Mutations in an antibody Fv against a DUF4926 domain-containing protein

The target is a DUF4926 domain-containing protein from Alphaproteobacteria.

Target sequence: MTKVQPNLLDAVALLSDQNELGLVQGQVGTVVELLDDDFALVEFCDRDGATFSMPTLPISSLLRLSYVQVAA

Starting Fv, numbered sequentially along each chain: VH: QVQLVQSGAEVKKPGSSVKVSCKASGYTSSRDQTHWVRQAPGQGLEWMGIILLILDLTYYNQRFKGRVTITADESTSTAYMELSSLRSEDTAVYYCARQEYSKLYITYWGQGTLVTVSS VL: DIVMTQTPLSLSVTPGQPASISCRSSQSLTYSDGNTMLHWYLQKPGQSPQLLIYKGSKRASGVPDRFSGSGSGTDFTLKISRVEAEDVGVYYCMQTIQAPYTFGQGTKLEIK

The two are predicted to dock like this:
């Protein structure tokens, strides 16, 4: 897997379950900070837009969800 | 090098509110994160919440039941913490603490502000 | 919330002797890649906390090499190989894997 550094406000998906954090593979969050070369602070919101989880996650556990601008 | 200077000590009555300020100087970034942590006399450290400065995004410790509000004014490099509906148990030293962008830990602490709530 | 439990809560050490402080978390702070979201702070008398160790074992800038951190998962240790008078204060472990962030109760170190 080519490691792509996410940007602030990127949408990302978990590549695997994070059971201790109560999060599952494929769950989508927003990068709200880059903490070093290897970690990001990720916000997960409920359907009302309220933050329910804000873990520090390895970038290697995240899939950057990029949209082709023509398709968006 | 960052310095955090907090507002002075306050004496408050139960039921009132307090607003503590925290001014940052030195090499700061709008990407830095500001935490608020308190310490009751003779007790340990208790995390109150965080603000992500550039996003104006806050996250609070639910132990405070919505009594805490954290804000920031980037034009003055000042963060604020307001605690409402004060009780005697809120007597503590309140610290602001800054986590530099790209760090996994708090890097700088303010000097602390003693808030005394007496009936 | 992640509960952080420190032992002992207090210790008294003869100068030049080693000290060891334990921190246990209610859930793992270590990712599968080995990275650990556990940090140690020292609060000297009358001062604000200051960082000693980050990511379980890495010393912060300016921290003497007599301080070391170890452990993974839920069990972590701070060691001081030879305690000096300037080491007095309260030591806290802190987790940053998940908000709300939490500290251990603190371990007060005194010189006897």
């Amino acid at each position: 897997m080519t490691k792509v550094q996410p940007n602030l406000l990127d949408a990302v998906a978990l590549l695997s379950d994070q059971n201790e954090l109560g999060l599952v593979q494929g769950q989508v969050g927003t990068v709200v900070e880059l903490l070093d070369d290897d970690f990001a602070l990720v916000e997960f919101c409920d359907r009302d837009g309220a933050t329910f989880s804000m873990p520090t996650l390895p970038i290697s556990s995240l899939l950057r969800l990029s949209y082709v601008q023509v398709a968006a | 090098q960052v310095q955090l200077v907090q507002s002075g000590a306050e004496v408050k009555k139960p039921g009132s509110s307090v607003k503590v300020s925290c001014k940052a100087s030195g090499y700061t970034s709008s990407r830095d994160q500001t935490h608020w942590v308190r310490q009751a006399p003779g007790q340990g450290l208790e995390w109150m919440g965080i603000i992500l400065l550039i996003l104006d995004l806050t996250y609070y410790n639910q132990r405070f039941k919505g009594r805490v509000t954290i804000t920031a004014d980037e034009s003055t490099s000042t963060a604020y913490m307001e605690l409402s509906s004060l009780r005697s148990e809120d007597t503590a030293v309140y610290y602001c603490a800054r986590q530099e962008y790209s760090k996994l830990y708090i890097t700088y602490w303010g000097q602390g502000t003693l808030v005394t709530v007496s009936s | 919330d992640i509960v952080m439990t420190q032992t002992p809560l207090s210790l008294s050490v003869t100068p030049g002797q080693p000290a060891s402080i334990s921190c246990r978390s209610s859930q793992s702070l270590t990712y599968s890649d080995g990275n650990t979201m556990l940090h140690w702070y020292l609060q000297k008398p009358g001062q604000s906390p200051q960082l000693l160790i980050y990511k379980g074992s890495k010393r912060a800038s300016g921290v003497p090499d007599r301080f070391s951190g170890s452990g993974s998962g839920t069990d972590f240790t701070l060691k001081i190989s030879r305690v000096e008078a300037e080491d007095v204060g309260v030591y806290y472990c802190m987790q940053t894997i998940q908000a709300p962030y939490t500290f251990g109760q603190g371990t007060k170190l005194e010189i006897k």

All structures, and all judgments of whether binding rises, falls or holds, are computed rather than measured.

In round 1, as a result of heavy Q99I + heavy S102K, predicted affinity increases greatly. Heavy S102 makes a backbone hydrogen bond with target L34, whereas the lysine makes one with target D36. Heavy position 99 gives up a marginal contact with target L35, and heavy I50 gains packing against target M54. A positive charge plausibly suits the acidic target D36 and D37, although neither mutation is tested alone. This variant becomes the parent.

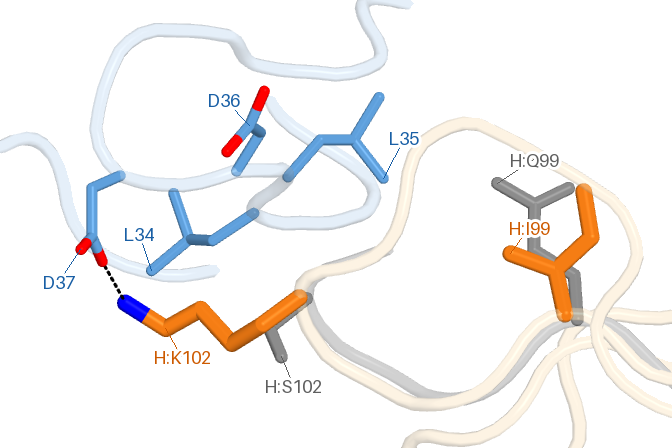
Heavy S102K and heavy Q99I near target L34 to D37, with old side chains in gray, new ones in orange and target residues in blue. The close-ups each come from a single predicted structure, whose polar contacts are dashed; the text goes by what most predictions agree on, which may be fewer bonds.

For round 2, heavy K103T + light I97L, the affinity prediction is a decline from the parent. Threonine, like lysine, only grazes target L35 and D36. Light L97 keeps the backbone bond to target T56 and adds packing on target L21, but heavy L52 loses target L41. That loss, or the removal of a positive charge near an acidic patch, may outweigh the added contact.

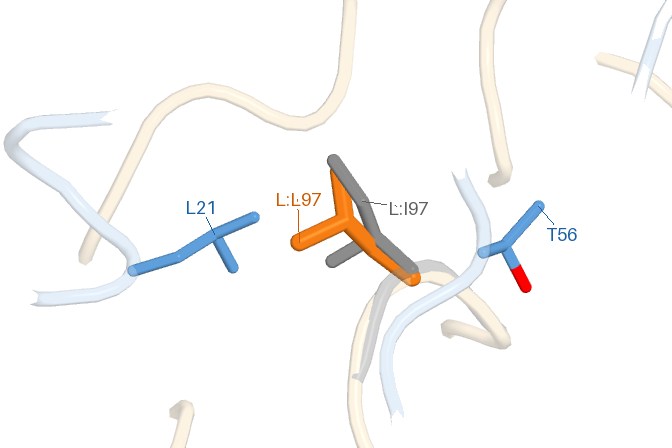
Light I97L with target L21 and T56.

In round 3, heavy R31F + heavy L104D is predicted to be a far worse binder than the parent. Phenylalanine loses the arginine's salt bridge to target E33 and its packing on target L8. Aspartate gives up the leucine's packing on target L35, D36 and F39, and the bridge from light K55 to target D36 also breaks. Both mutations make the binder more negative, which probably suits this acidic surface poorly.

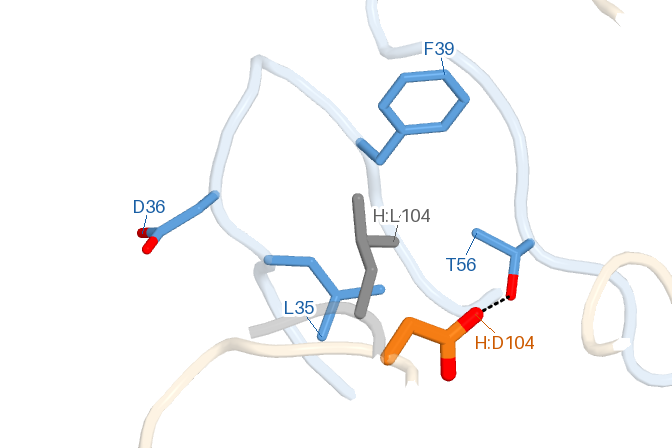
Heavy L104D with target L35, D36, F39 and T56.

With light I97L + light A99L in round 4, the modelled grip on the target loosens sharply. Light L97 again reaches target L21, and light L99 retains the alanine's contacts with target M54. However, that methionine loses its packing with heavy I50 and its backbone's hydrogen bond with light Q98, suggesting that a larger side chain at light 99 crowds the site.

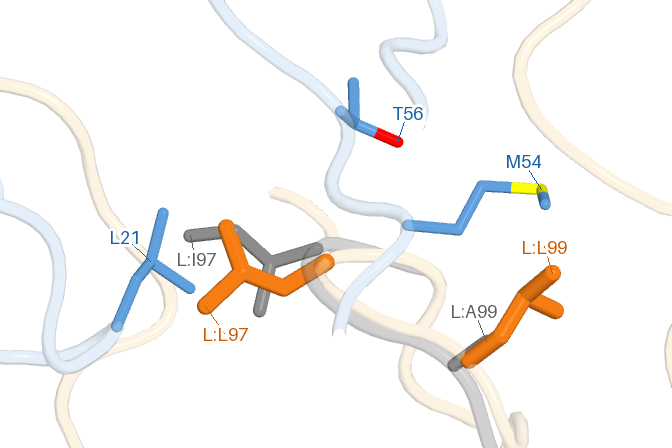
Light I97L and light A99L with target L21, M54 and T56.

Round 5, heavy I99Q + light G34E, merits attention because it improves predicted binding. The restored glutamine brushes target L35, and heavy K103 regains a backbone bond to that residue. Heavy K102 loses its backbone bond to target D36, and heavy I50 leaves target M54. Light position 34 has no stable target contact before or after, so the contacts do not clearly explain the gain. The new parent carries heavy S102K + light G34E.

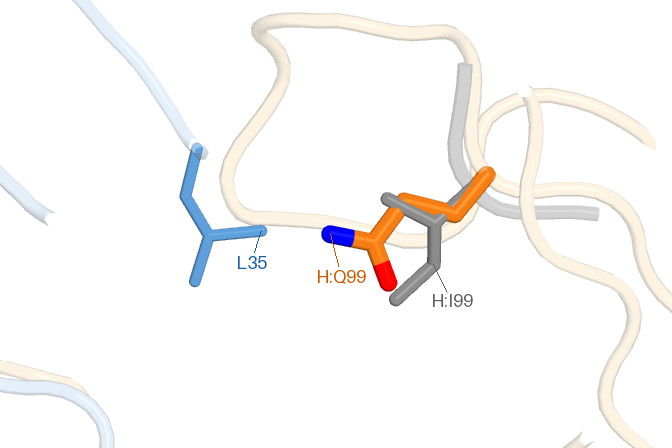
Heavy I99Q with target L35.

As a result of light Q27R + light Y31N in round 6, computed affinity drops steeply. Light Y31 lies against target F39, T56, L57 and P58 and hydrogen-bonds to the T56 backbone, while asparagine keeps only F39 and P58. Light R27 preserves the bond to the target E20 backbone but not the packing. Loss of the broad aromatic ring is the likelier cause.

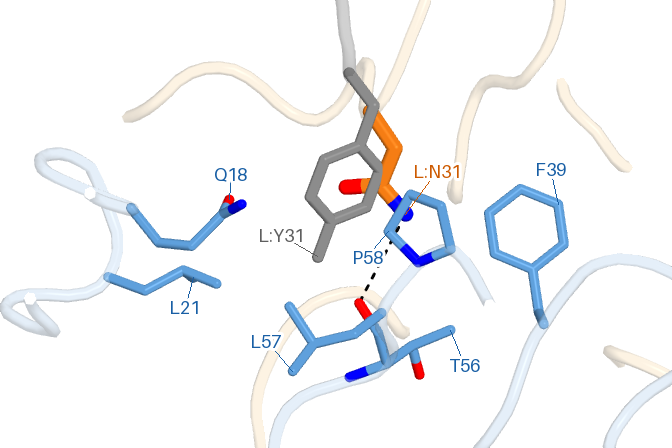
Light Y31N with target F39, T56, L57 and P58.

For round 7, heavy K103T + light I97L on the current parent, the affinity prediction is essentially no change. Threonine loses the backbone bond to target L35, while light L97 and light Q98 both gain packing on target L21, perhaps in compensation. The same pair fares worse in round 2, so its effect appears to depend on the surrounding sequence.

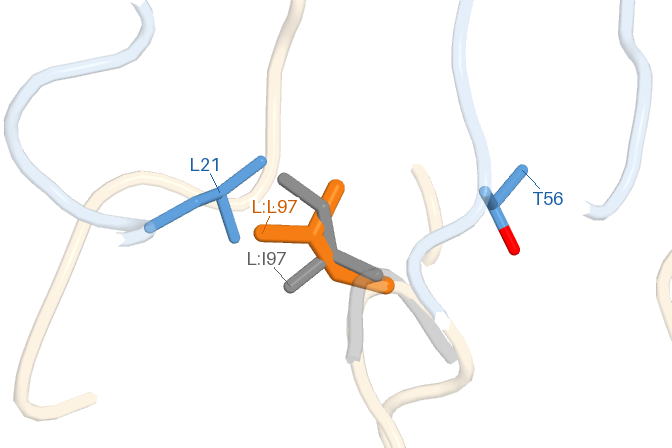
Light I97L with target L21 and T56.

In round 8, heavy R31K + light K55L is modelled as a much weaker binder than the parent. Heavy K31 keeps the charge but scarcely reaches target E33, and light L55 cannot pair with target D36, so both salt bridges disappear. Packing of heavy L55 on target L8 and of light Y31 on target F39 also goes. Charge alone seems insufficient to reproduce the arginine's contacts.

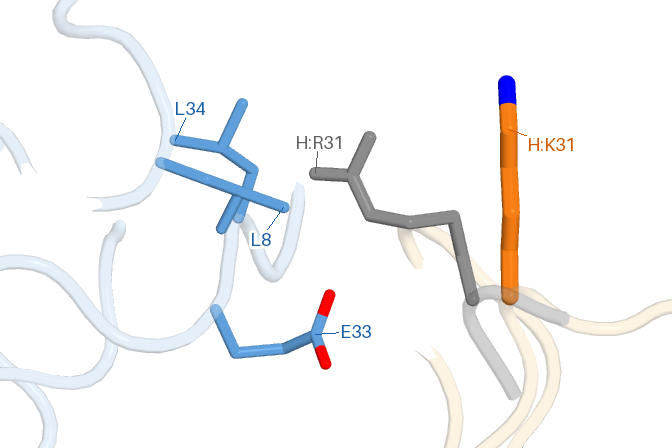
Heavy R31K with target L8, E33 and L34.

With heavy K102I + light K55I in round 9, the predicted grip weakens severely. In the parent, heavy K102 rests on target L34 and D36 and forms a salt bridge with target D37, while light K55 pairs with target D36. Isoleucines cannot supply these charges, a plausible cause, but the variant's placement is too uncertain to assign new contacts.

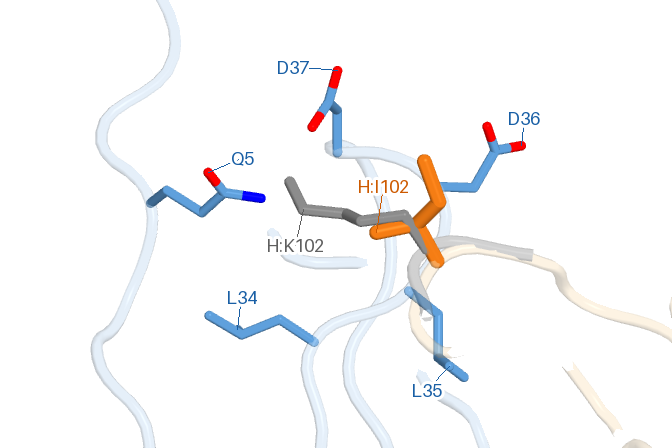
Heavy K102I with target L34, L35, D36 and D37.

Round 10, light D33E + light I97L, is of interest because it leaves expected binding about level. Light position 33 loses only a faint contact with target P58, and light L97 and light Q98 again settle against target L21. This extra packing once more brings no evident benefit, and the parent is kept.

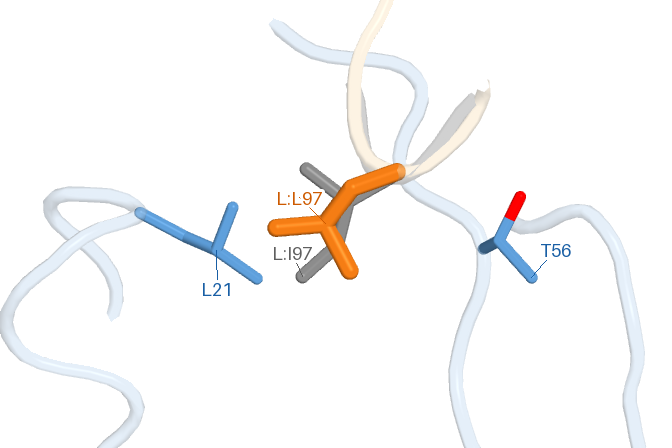
Light I97L with target L21 and T56.

As a result of light D33S + light K55Y in round 11, predicted affinity falls greatly. Serine drops the marginal contact with target P58, and tyrosine merely skims target D36 where lysine forms a salt bridge. Heavy K102 and K103 also lose contacts with target L34 and L35, respectively. Every replacement of light K55 accompanies a large decline, which implicates its bridge, though none is made alone.

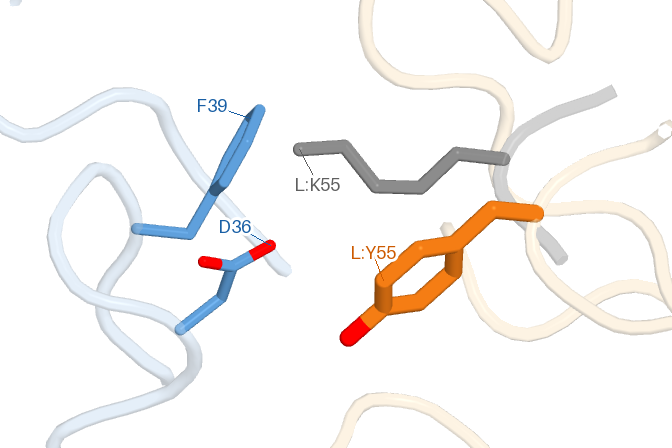
Light K55Y with target D36 and F39.

For round 12, heavy Y59R + heavy L104A, the affinity prediction is a large decline from the parent. Arginine keeps the tyrosine's packing on target T51 and M54, adding a hydrogen bond to T51 and a salt bridge to target E43. Alanine makes a backbone bond to target L35 but loses the leucine's packing on target L35, D36 and F39. The new polar contacts apparently cannot make up for the missing hydrophobic bulk.

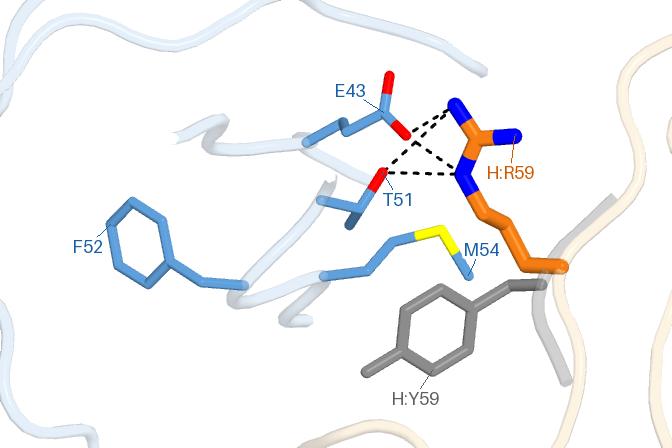
Heavy Y59R with target E43, T51, F52 and M54.

In round 13, heavy L55F + heavy L104I is expected to be a worse binder than the parent. Phenylalanine covers target L8, L9 and V32, just as leucine does. Heavy I104 holds target L35 and F39 but not D36, and heavy K102 loses its packing on target L34 and D36. Either the bulkier ring or the disturbed loop could be responsible.

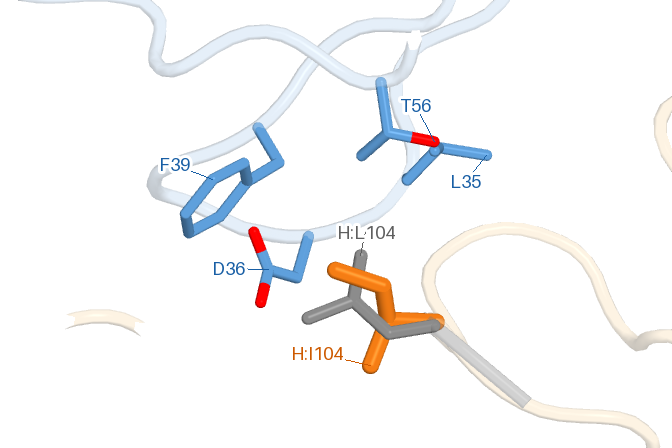
Heavy L104I with target L35, D36, F39 and T56.

With heavy Y59Q + heavy L104I in round 14, the computed grip neither tightens nor loosens appreciably, and the parent stays. Glutamine maintains the packing on target T51 and M54. Isoleucine again loses target D36 but holds target L35 and F39, now with a backbone bond to L35. Its tolerance here points tentatively to heavy L55F as the liability in round 13.

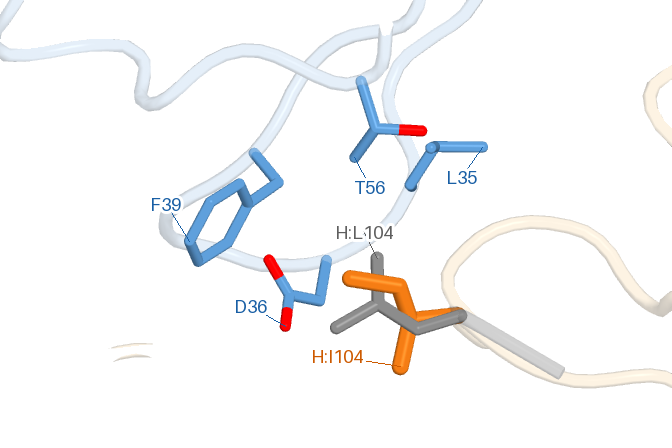
Heavy L104I with target L35, D36, F39 and T56.

Round 15, heavy Q33R + light Y31S, merits attention because it severely impairs predicted binding. Heavy Q33 sits at the fringe of target E33, L35 and L41, whereas light Y31 covers target F39 and T56 to P58. The variant yields no reliable model of the complex. Losing the tyrosine would fit round 6, but the arginine may also contribute.

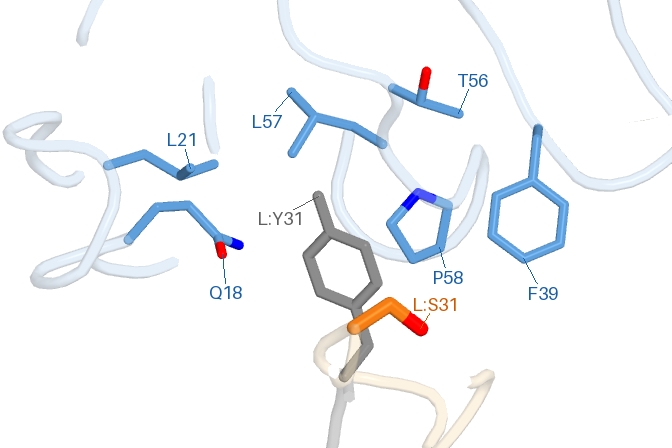
Light Y31S with target F39, T56, L57 and P58.

As a result of heavy Y59L + heavy Y101R in round 16, modelled affinity decreases sharply. Leucine still contacts target T51 and M54. Heavy Y101 lies against target E33, but arginine hardly meets it and forms no salt bridge. Heavy K102 loses its packing and heavy K103 its backbone bond to target L35, suggesting that even a complementary charge can unsettle this loop.

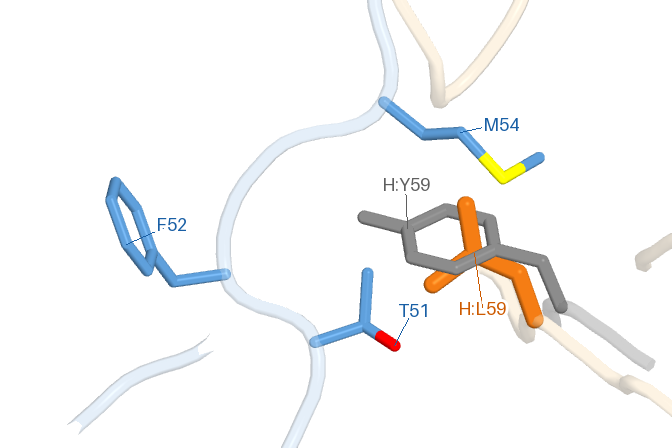
Heavy Y59L with target T51, F52 and M54.

For round 17, heavy K103L + light Q98W, the affinity prediction is a steep decline from the parent. Light Q98 hydrogen-bonds to target S53 and the M54 backbone. Tryptophan keeps the packing on target P55 but exchanges those bonds for packing on target E20 and L21. Heavy L103 loses the backbone bond to target L35, and light Q27 its bond to target E20. The added bulk seems a poor substitute for these hydrogen bonds.

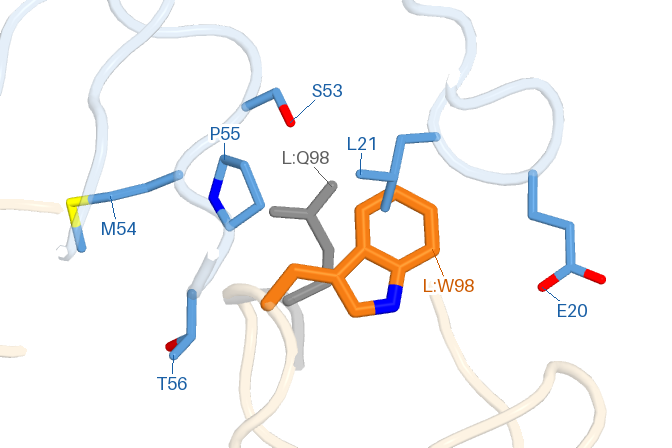
Light Q98W with target E20, L21, S53, M54 and P55.

In round 18, heavy K103R + light Q27N is predicted to be about as good a binder as the parent, which is retained. Arginine keeps the positive charge near target D36 but loses the backbone bond to target L35. Asparagine still bonds to the target E20 backbone, without the glutamine's packing. Both mutations conserve side-chain chemistry, which may explain the tolerance.

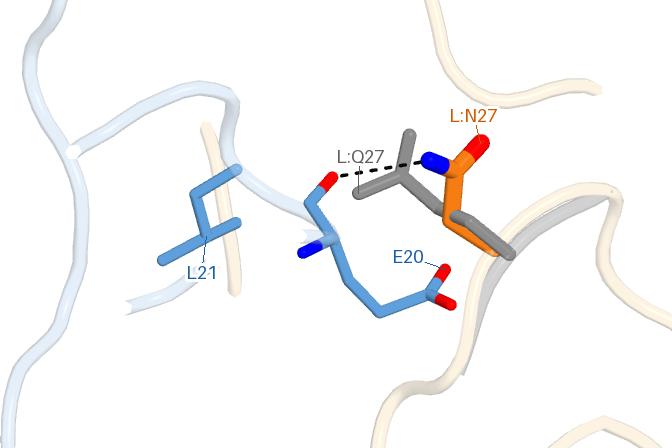
Light Q27N with target E20 and L21.

The best design is the round 5 variant, which differs from the start by heavy S102K + light G34E. It is predicted to bind far better than the starting Fv, and its interface is modelled with confidence.

Final sequence: VH: QVQLVQSGAEVKKPGSSVKVSCKASGYTSSRDQTHWVRQAPGQGLEWMGIILLILDLTYYNQRFKGRVTITADESTSTAYMELSSLRSEDTAVYYCARQEYKKLYITYWGQGTLVTVSS VL: DIVMTQTPLSLSVTPGQPASISCRSSQSLTYSDENTMLHWYLQKPGQSPQLLIYKGSKRASGVPDRFSGSGSGTDFTLKISRVEAEDVGVYYCMQTIQAPYTFGQGTKLEIK

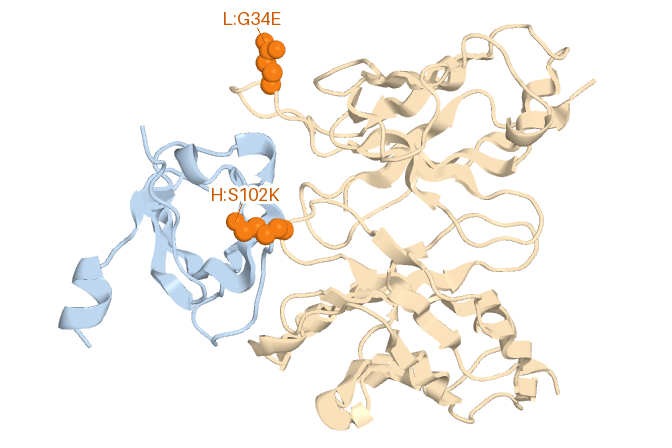
The final complex, with the target in pale blue, the binder in pale orange and side chains that differ from the start as orange spheres.

The predictions favor positive side chains facing the target's acidic stretch: heavy R31 at target E33, light K55 at target D36 and heavy K102 at target D37. They also favor leucine, or possibly isoleucine, at heavy 104 against target L35 and F39, and tyrosine at light 31 across target F39 and T56 to P58. Heavy L52 and L55 cover the hydrophobic patch around target V32, and heavy Y101 lies on target E33. Light residues 96 to 99 hydrogen-bond along target S53 to T56, apparently best with glutamine at 98 and a small residue at 99. Light E34 belongs to the best design but has no clear contact role.

Because mutations come in pairs, these individual preferences remain inferences. Heavy 59 and 103 and light 27, 33 and 97 accept some substitutions without gain. The predictions argue against removing the salt bridges, shrinking light Y31 or heavy L104, placing an acid at heavy 104, and adding bulk at heavy 55, light 98 or light 99.